# Designing a minibinder for the ribonuclease P protein component

The target is the ribonuclease P protein component from unclassified Acidobacteriota.

Target sequence: MGLPPSSAGNPLTPADSGARGRTFPREARLVQRGEFDAVYRTGKRRSSSHFTVFFRANELGQSRFGFSIKKALGGAVVRNRIRRRVREIVRCHRTEIPAGWDIVIHPKSSVTRTAFAALTADLLRLLKNV

Starting binder: QPFSRENKLAAKELLRPVYEADDEGQEVLVSESEEGRLTAMIKGDNVYFFFEDNDGEVTSDAMTVDELFALQ

This is the structural model for those sequences.
Amino acid sequence: MGLPPSSAGNPLTPADSGARGRTFPREARLVQRGEFDAVYRTGKRRSSSHFTVFFRANELGQSRFGFSIKKALGGAVVRNRIRRRVREIVRCHRTEIPAGWDIVIHPKSSVTRTAFAALTADLLRLLKNV
Amino acid sequence: QPFSRENKLAAKELLRPVYEADDEGQEVLVSESEEGRLTAMIKGDNVYFFFEDNDGEVTSDAMTVDELFALQ
């Protein structure tokens, strides 16, 4: 029970992929509490050494991403840095991630001592592997 | 039954230090049996329960934090 296959919906056109692959627009973000609640209530999740991801199929033709950084990971400055680093992974690799999912990403404590490239590989493995 | 009152009472006690530390997203192992594993976490005003069976299928339940800690 992973994310749907990358080909489950429609293949992206070059124009759509290009636009979405270089930006992280507001419509690709989960921002409202009710949107997070809906993802958590479905109960679908996958874990790695560095992340737990929660996910729920949507009807939007694209994936949306939310981030939840637990307070145990550090103070506000540290947590905002973690959020920015994880968001950057998603922003740069958005076209490699299957469309059609609402996804909430929970970094684990190991993210503060793990190189960005290793975090990128680990997170993409969770998000691409169905 | 993974989302039983008994398991919710166990989750209440396991999540108490998590709640007191304001440690959202910290999962606790509530129950483990031949049928699967039940975990729980606090996020916002809710507690979420996740049951993963031996085939890897996950189901979930939720209640408010206030409801959990009022449970008798």

All structures and binding effects here, however plausible, are computed predictions rather than measurements.

## The binder's loops and the target's Arg45

Round 1. Does E27I, in a binder loop, make this a better binder?

Result: No, it is predicted to be a worse one. The binder's Glu27 forms a salt bridge with the target's Arg45, and with isoleucine there, no reliable binding pose emerges. Losing the charge pair is the likely cause. The starting design remains the reference, the best design so far.

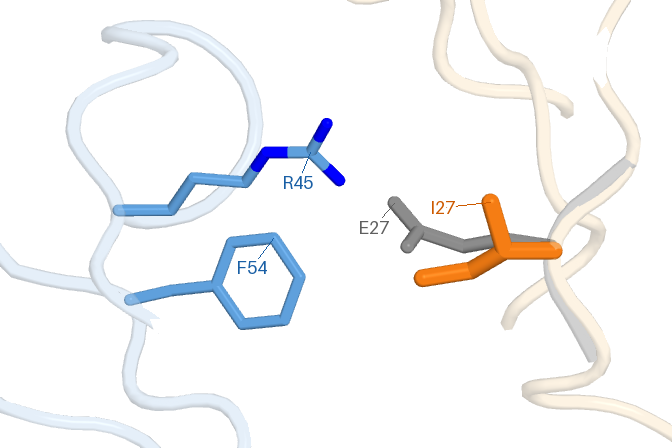
E27I is overlaid on the earlier pose, with the old side chain gray, the new one orange, and the target's Arg45 and Phe54 blue. Here and below, any dashes link polar atoms that lie close in one sampled model; the discussion ignores those that don't recur across predictions.

Round 2. You need a binder at least as good as the reference. Does the loop substitution E34P clear that bar?

Result: Yes, and it is predicted to surpass it. Neither Glu34 nor Pro34 of the binder keeps steady contact with the target, so contacts do not explain the gain. Proline may stiffen the loop in a useful shape. E34P is carried forward.

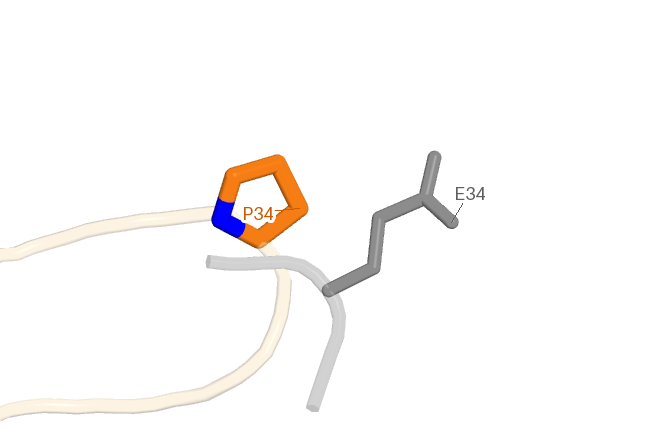
E34P is shown with no target residue close enough to draw.

Round 3. If D22E and G25Q in a loop, plus F50D and E52R in strand 3, were the only differences from the reference, would binding remain the same?

Result: No, predicted binding would fall sharply. In the reference, the binder's Asp22 pairs with the target's Lys71, and Gly25 grazes the target's His106. The binder's Phe50 rests against the target's Arg45 and Phe54, while Glu52 just reaches that arginine. The variant cannot be placed with confidence. Removing an aromatic ring and bringing positive charge near an arginine could both hurt, but their effects are not separated.

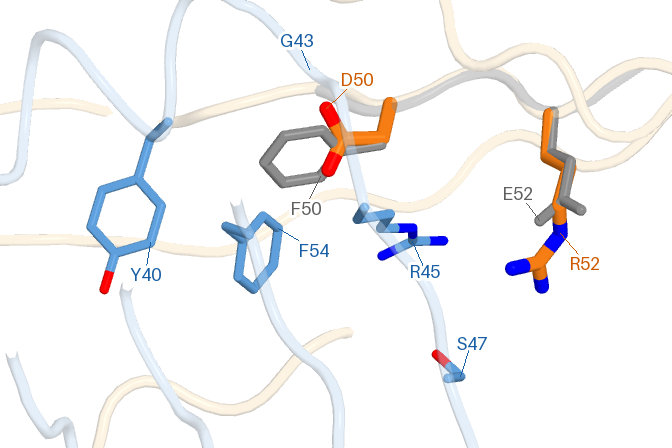
F50D and E52R are overlaid on the earlier pose beside the target's Tyr40, Arg45 and Phe54.

## Strand 4, helix 1 and the acidic loop

Round 4. Is the S60P variant, altered in strand 4, a stronger binder?

Result: No, it is predicted to be much weaker. The binder's Ser60 hydrogen-bonds to the backbone of the target's Arg41, whereas the variant has no dependable pose. Proline lacks the hydroxyl and can distort a strand, changes this particular sequence may be unable to absorb.

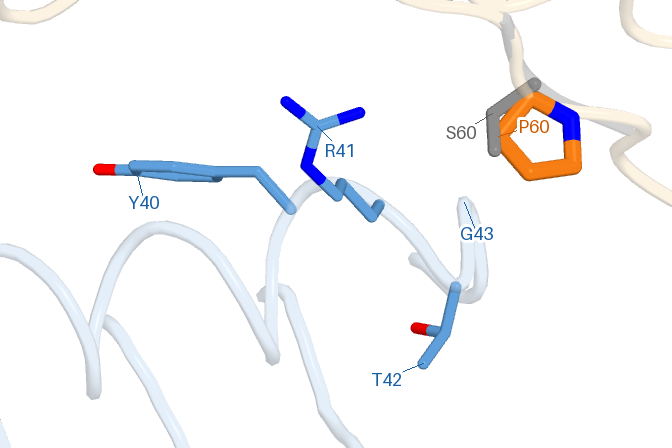
S60P is overlaid on the earlier pose near the target's Arg41, Thr42 and Gly43.

Round 5. Claim: the reference and its K8L variant, altered in helix 1, bind about equally. True or false?

Result: False; the variant is predicted to bind worse. The binder's Lys8 has no lasting target contact, yet leucine leaves the pose uncertain. The contacts offer no explanation, and the reference keeps its lysine.

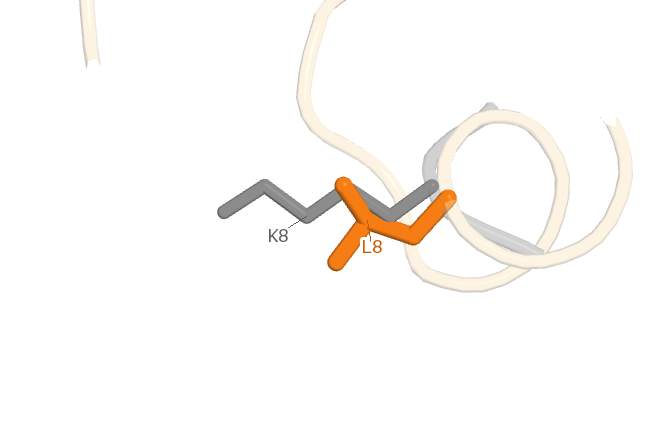
K8L is shown with no target residue near enough to include.

Round 6. Do E24D and Q26D in the acidic loop, with S60P and T64S in strand 4, make this a better binder?

Result: Yes, by prediction they do. At binder position 26, a hydrogen bond to the target's Lys70 becomes a salt bridge. The binder's Asp23 now also lies against that lysine, and Asp24 brushes both it and the target's Ser68. The binder's Pro60 trades serine's hydrogen bond for packing against the target's Arg41 and Thr42, while position 64 still makes no steady contact. The binder's Thr39, Met41 and Ala62 lose their respective contacts with the target's Arg45, His106 and Arg41.

All four substitutions enter the reference. Since S60P alone does badly, the others appear to compensate, plausibly through better charge pairing in the loop.

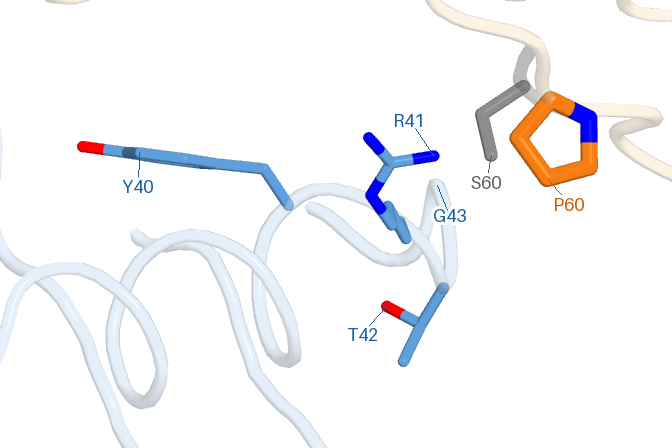
S60P is shown beside the target's Tyr40, Arg41, Thr42 and Gly43.

Round 7. You need to match the reference at least. Does D23A, in the acidic loop, clear that bar?

Result: No, it is predicted to fall far short. The binder's Asp23 nestles against the target's Lys70 and Lys71 and hydrogen-bonds to the target backbone at Lys71 and Ala72. Alanine keeps none of this, and the binder's Asp22 also loses its backbone hydrogen bond and salt bridge with the target's Lys71. New packing elsewhere does not make up the loss, suggesting that the aspartate anchors the loop.

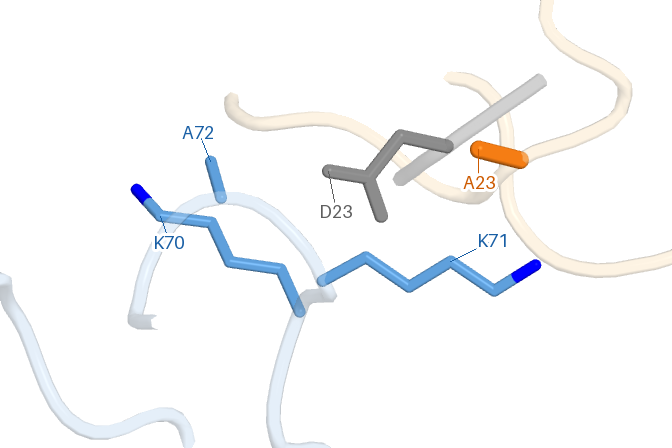
D23A is shown with the target's Lys70, Lys71 and Ala72.

Round 8. If P2H, near the binder's N-terminus, and P60S, in strand 4, were the only differences from the reference, would binding stay the same?

Result: No, it would be expected to increase. The binder's Ser60 gives up proline's packing and recovers the hydrogen bond to the backbone of the target's Arg41. Binder position 2 has no steady contact before or after. The restored bond is an appealing explanation, though neither substitution is tested alone. Both are carried forward.

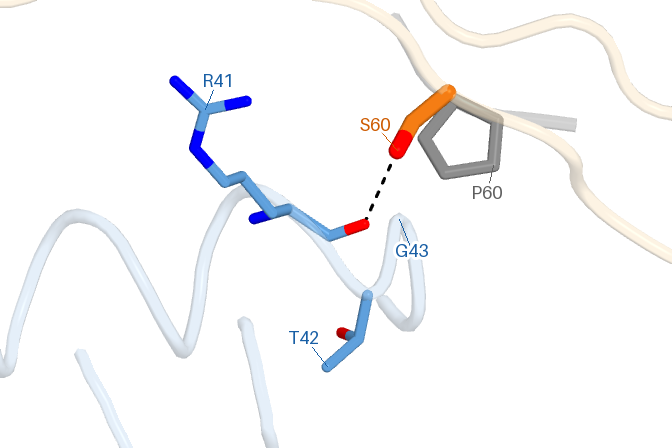
P60S is shown with the target's Arg41, Thr42 and Gly43.

Round 9. Is the variant with D24E in the loop and S60Y in strand 4 a stronger binder?

Result: No, it is computed to be far weaker. In the reference, the binder's Asp24 lightly touches the target's Ser68 and Lys70, and Ser60 bonds to the target backbone at Arg41. The variant finds no convincing pose. Tyrosine may be too bulky so near the target backbone, but the longer acid could also be responsible.

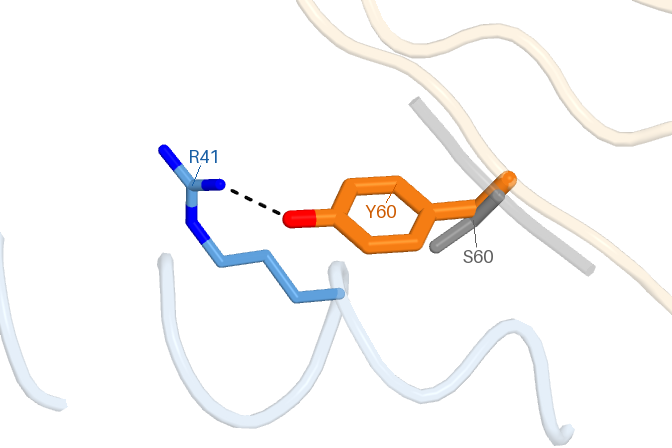
S60Y is shown beside the target's Arg41.

## The target's Tyr40 and Lys70 regions

Round 10. Claim: a variant with D26L in the loop and K43L in strand 2 binds about as well as the reference. True or false?

Result: False; its predicted binding is far worse. Leucine cannot reproduce the salt bridge from the binder's Asp26 to the target's Lys70. It might mimic how the binder's Lys43 lies against the target's Tyr40, but the pose is too uncertain to tell. The missing salt bridge is a reasonable suspect.

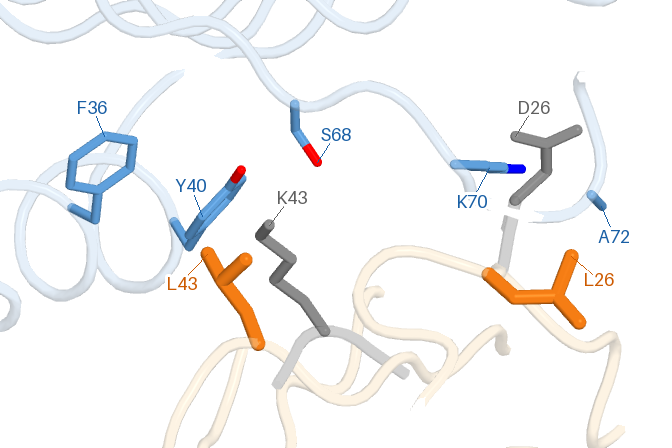
K43L and D26L are shown with target residues including Tyr40, Ser68 and Lys70.

Round 11. Do D26E in the loop and Y48L in strand 3 make this a better binder?

Result: No, the prediction is for a much worse one. The binder's Tyr48 hydrogen-bonds to the target's Asp37 and packs along the target helix at Asp37, Tyr40 and Arg41. Leucine has neither the hydroxyl nor the broad ring, and no trustworthy pose results. The binder's Glu26 keeps a charge suited to the target's Lys70, so Y48L seems the likelier cause, although the acid's added length may matter too.

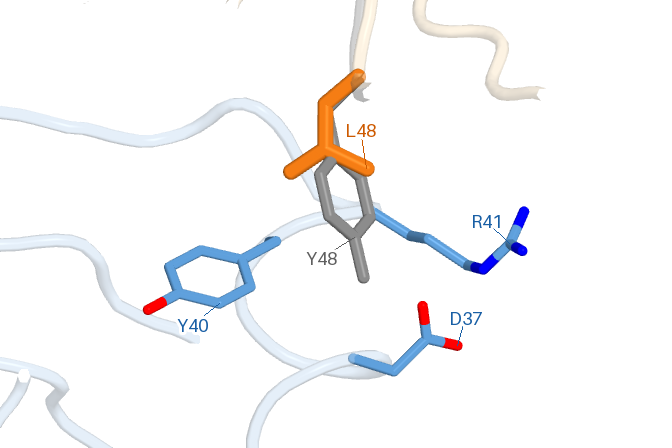
Y48L is overlaid on the earlier pose against the target's Asp37, Tyr40 and Arg41.

Round 12. You want a binder no worse than the reference. Does the loop pair D24E and D26Q qualify?

Result: No, it is expected to miss by a wide margin. At binder position 26, the salt bridge to the target's Lys70 reverts to a hydrogen bond. The binder's Glu24 only skims that lysine, and Asp23 stops packing against it. The binder's Asp22 exchanges its backbone hydrogen bond with the target's Lys71 for packing, while the binder's Thr39 and Met41 regain earlier contacts. Undoing just the loop half of round 6 supports the value of the two aspartates as a pair.

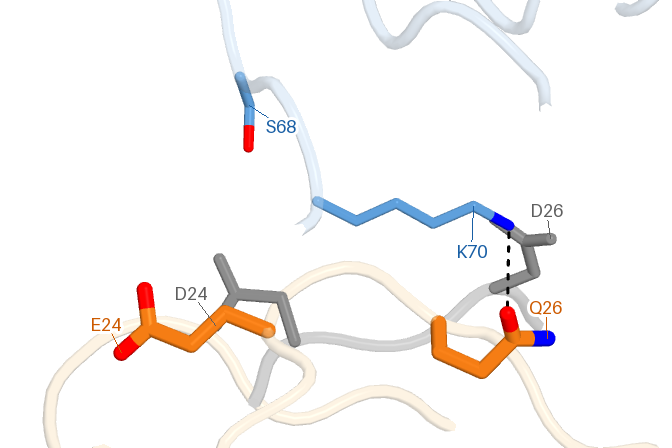
D24E and D26Q are shown with the target's Ser68 and Lys70.

Round 13. If D23Y, in the same loop, were the only difference from the reference, would binding remain the same?

Result: No, modelled binding would drop steeply. The binder's Tyr23 sits against the target's Lys71 and Ala72 but lacks aspartate's hydrogen bonds to their backbone and its contact with the target's Lys70. The binder's Asp22 again loses its backbone hydrogen bond. Together with D23A, this suggests that packing cannot replace a small hydrogen-bond acceptor here.

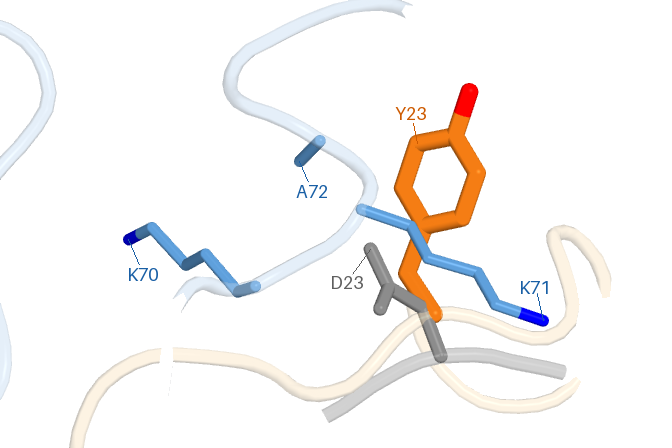
D23Y is shown with the target's Lys70, Lys71 and Ala72.

Round 14. Is the K43A variant, altered in strand 2, a stronger binder?

Result: No, it is predicted to bind about as well. The binder's Ala43 touches the target's Tyr40, as Lys43 does, so lysine's length and charge seem dispensable. This points toward D26L in round 10, though leucine at binder position 43 is not tested alone. The reference is unchanged.

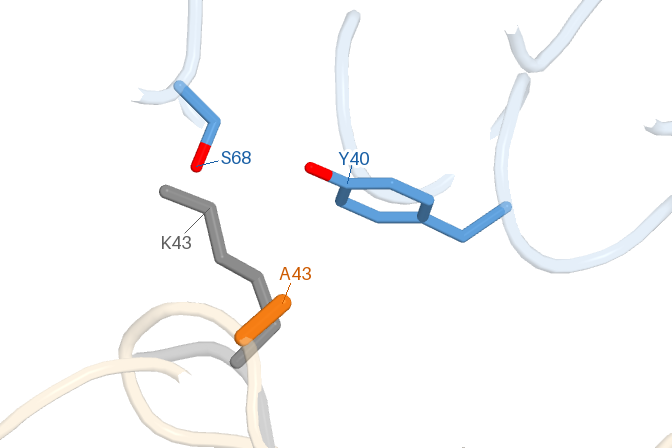
K43A is shown beside the target's Tyr40 and Ser68.

## The binder's sheet and neighboring loop

Round 15. Claim: a variant with D26Q in the loop and M41L, F50E and S60W across the sheet binds about as well as the reference. True or false?

Result: False; it is computed to bind far worse. The substitutions reach the binder's salt bridge at Asp26, its hydrogen bond at Ser60 and its central packing. There, the binder's Met41 meets the target's Tyr40 and Phe54, and the binder's Phe50 covers the target's Gly43 and Arg45. No clear pose emerges. Replacing a packed ring with an acid may be costly, as in round 3, but no single substitution can be blamed.

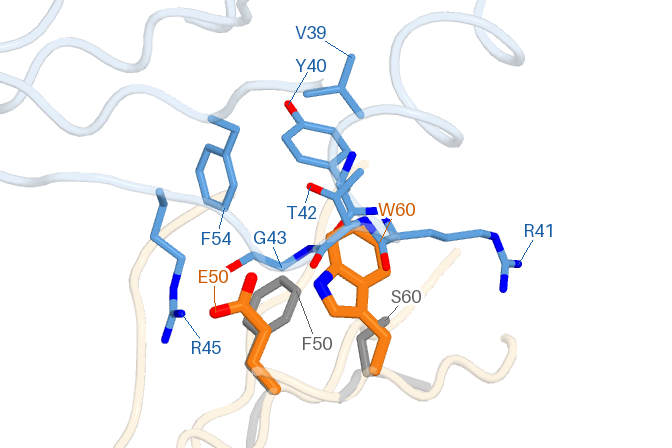
S60W and F50E are overlaid on the earlier pose near the target's Arg41, Gly43, Arg45 and Phe54.

Round 16. Do D22I in the loop, T39D in strand 2, and V58N and A62W in strand 4 make this a better binder?

Result: No, it is predicted to be a far worse one. The binder's Asp39 gains a salt bridge with the target's Arg45, which threonine only grazes. The binder's Asn58 hydrogen-bonds to that arginine and extends valine's packing from the target's Gly43 to Lys44. The binder's Trp62 leans on the target's Arg41, which alanine scarcely reaches. However, the binder's Ile22 loses hold of the target's Lys71, and Tyr48 stops packing against the target's Asp37. These losses may outweigh the gains: new contacts do not guarantee a better design.

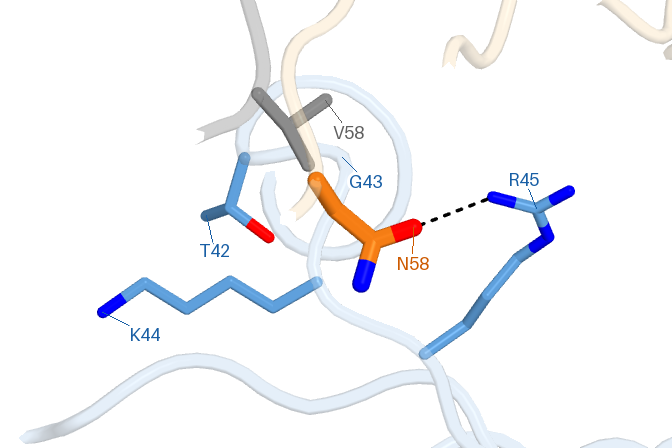
V58N is shown with the target's Gly43, Lys44 and Arg45.

## The whole interface

The best design comes from round 8 and carries P2H, E24D, Q26D, E34P and T64S. It is predicted to bind far better than the starting design, with a confidently modelled interface.

Final binder: QHFSRENKLAAKELLRPVYEADDDGDEVLVSESPEGRLTAMIKGDNVYFFFEDNDGEVTSDAMSVDELFALQ

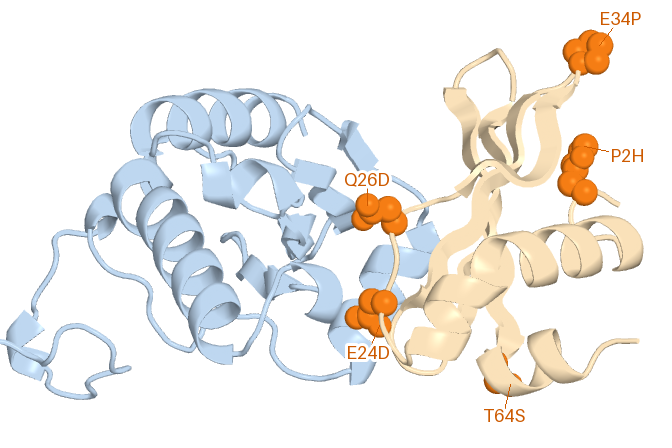
The final complex shows the target in pale blue and the binder in pale orange, with side chains that differ from the start as orange spheres.

The predictions favor an aspartate-rich loop facing the target's Lys70, Lys71 and Ala72. On the binder, that means Asp23 to accept hydrogen bonds from the target backbone, and Asp24 and Asp26 together, the latter supplying a salt bridge. They also favor keeping the binder's Glu27 opposite the target's Arg45. The binder's Glu52 pairs with the same arginine, and its Asp45, never varied, pairs with the target's Arg33.

Across the binder's sheet, the favored designs retain hydrophobic Met41 and Phe50, the ring and hydroxyl of Tyr48, and a small hydrogen-bonding Ser60, though most of this evidence comes from combined substitutions. Binder position 43 tolerates alanine. Away from the contacts, the predictions prefer proline to glutamate at binder position 34 and lysine to leucine at position 8.

They argue against neutralizing the loop acids and, less directly, against an acid at binder position 50, leucine at 48, or proline or a large aromatic at 60.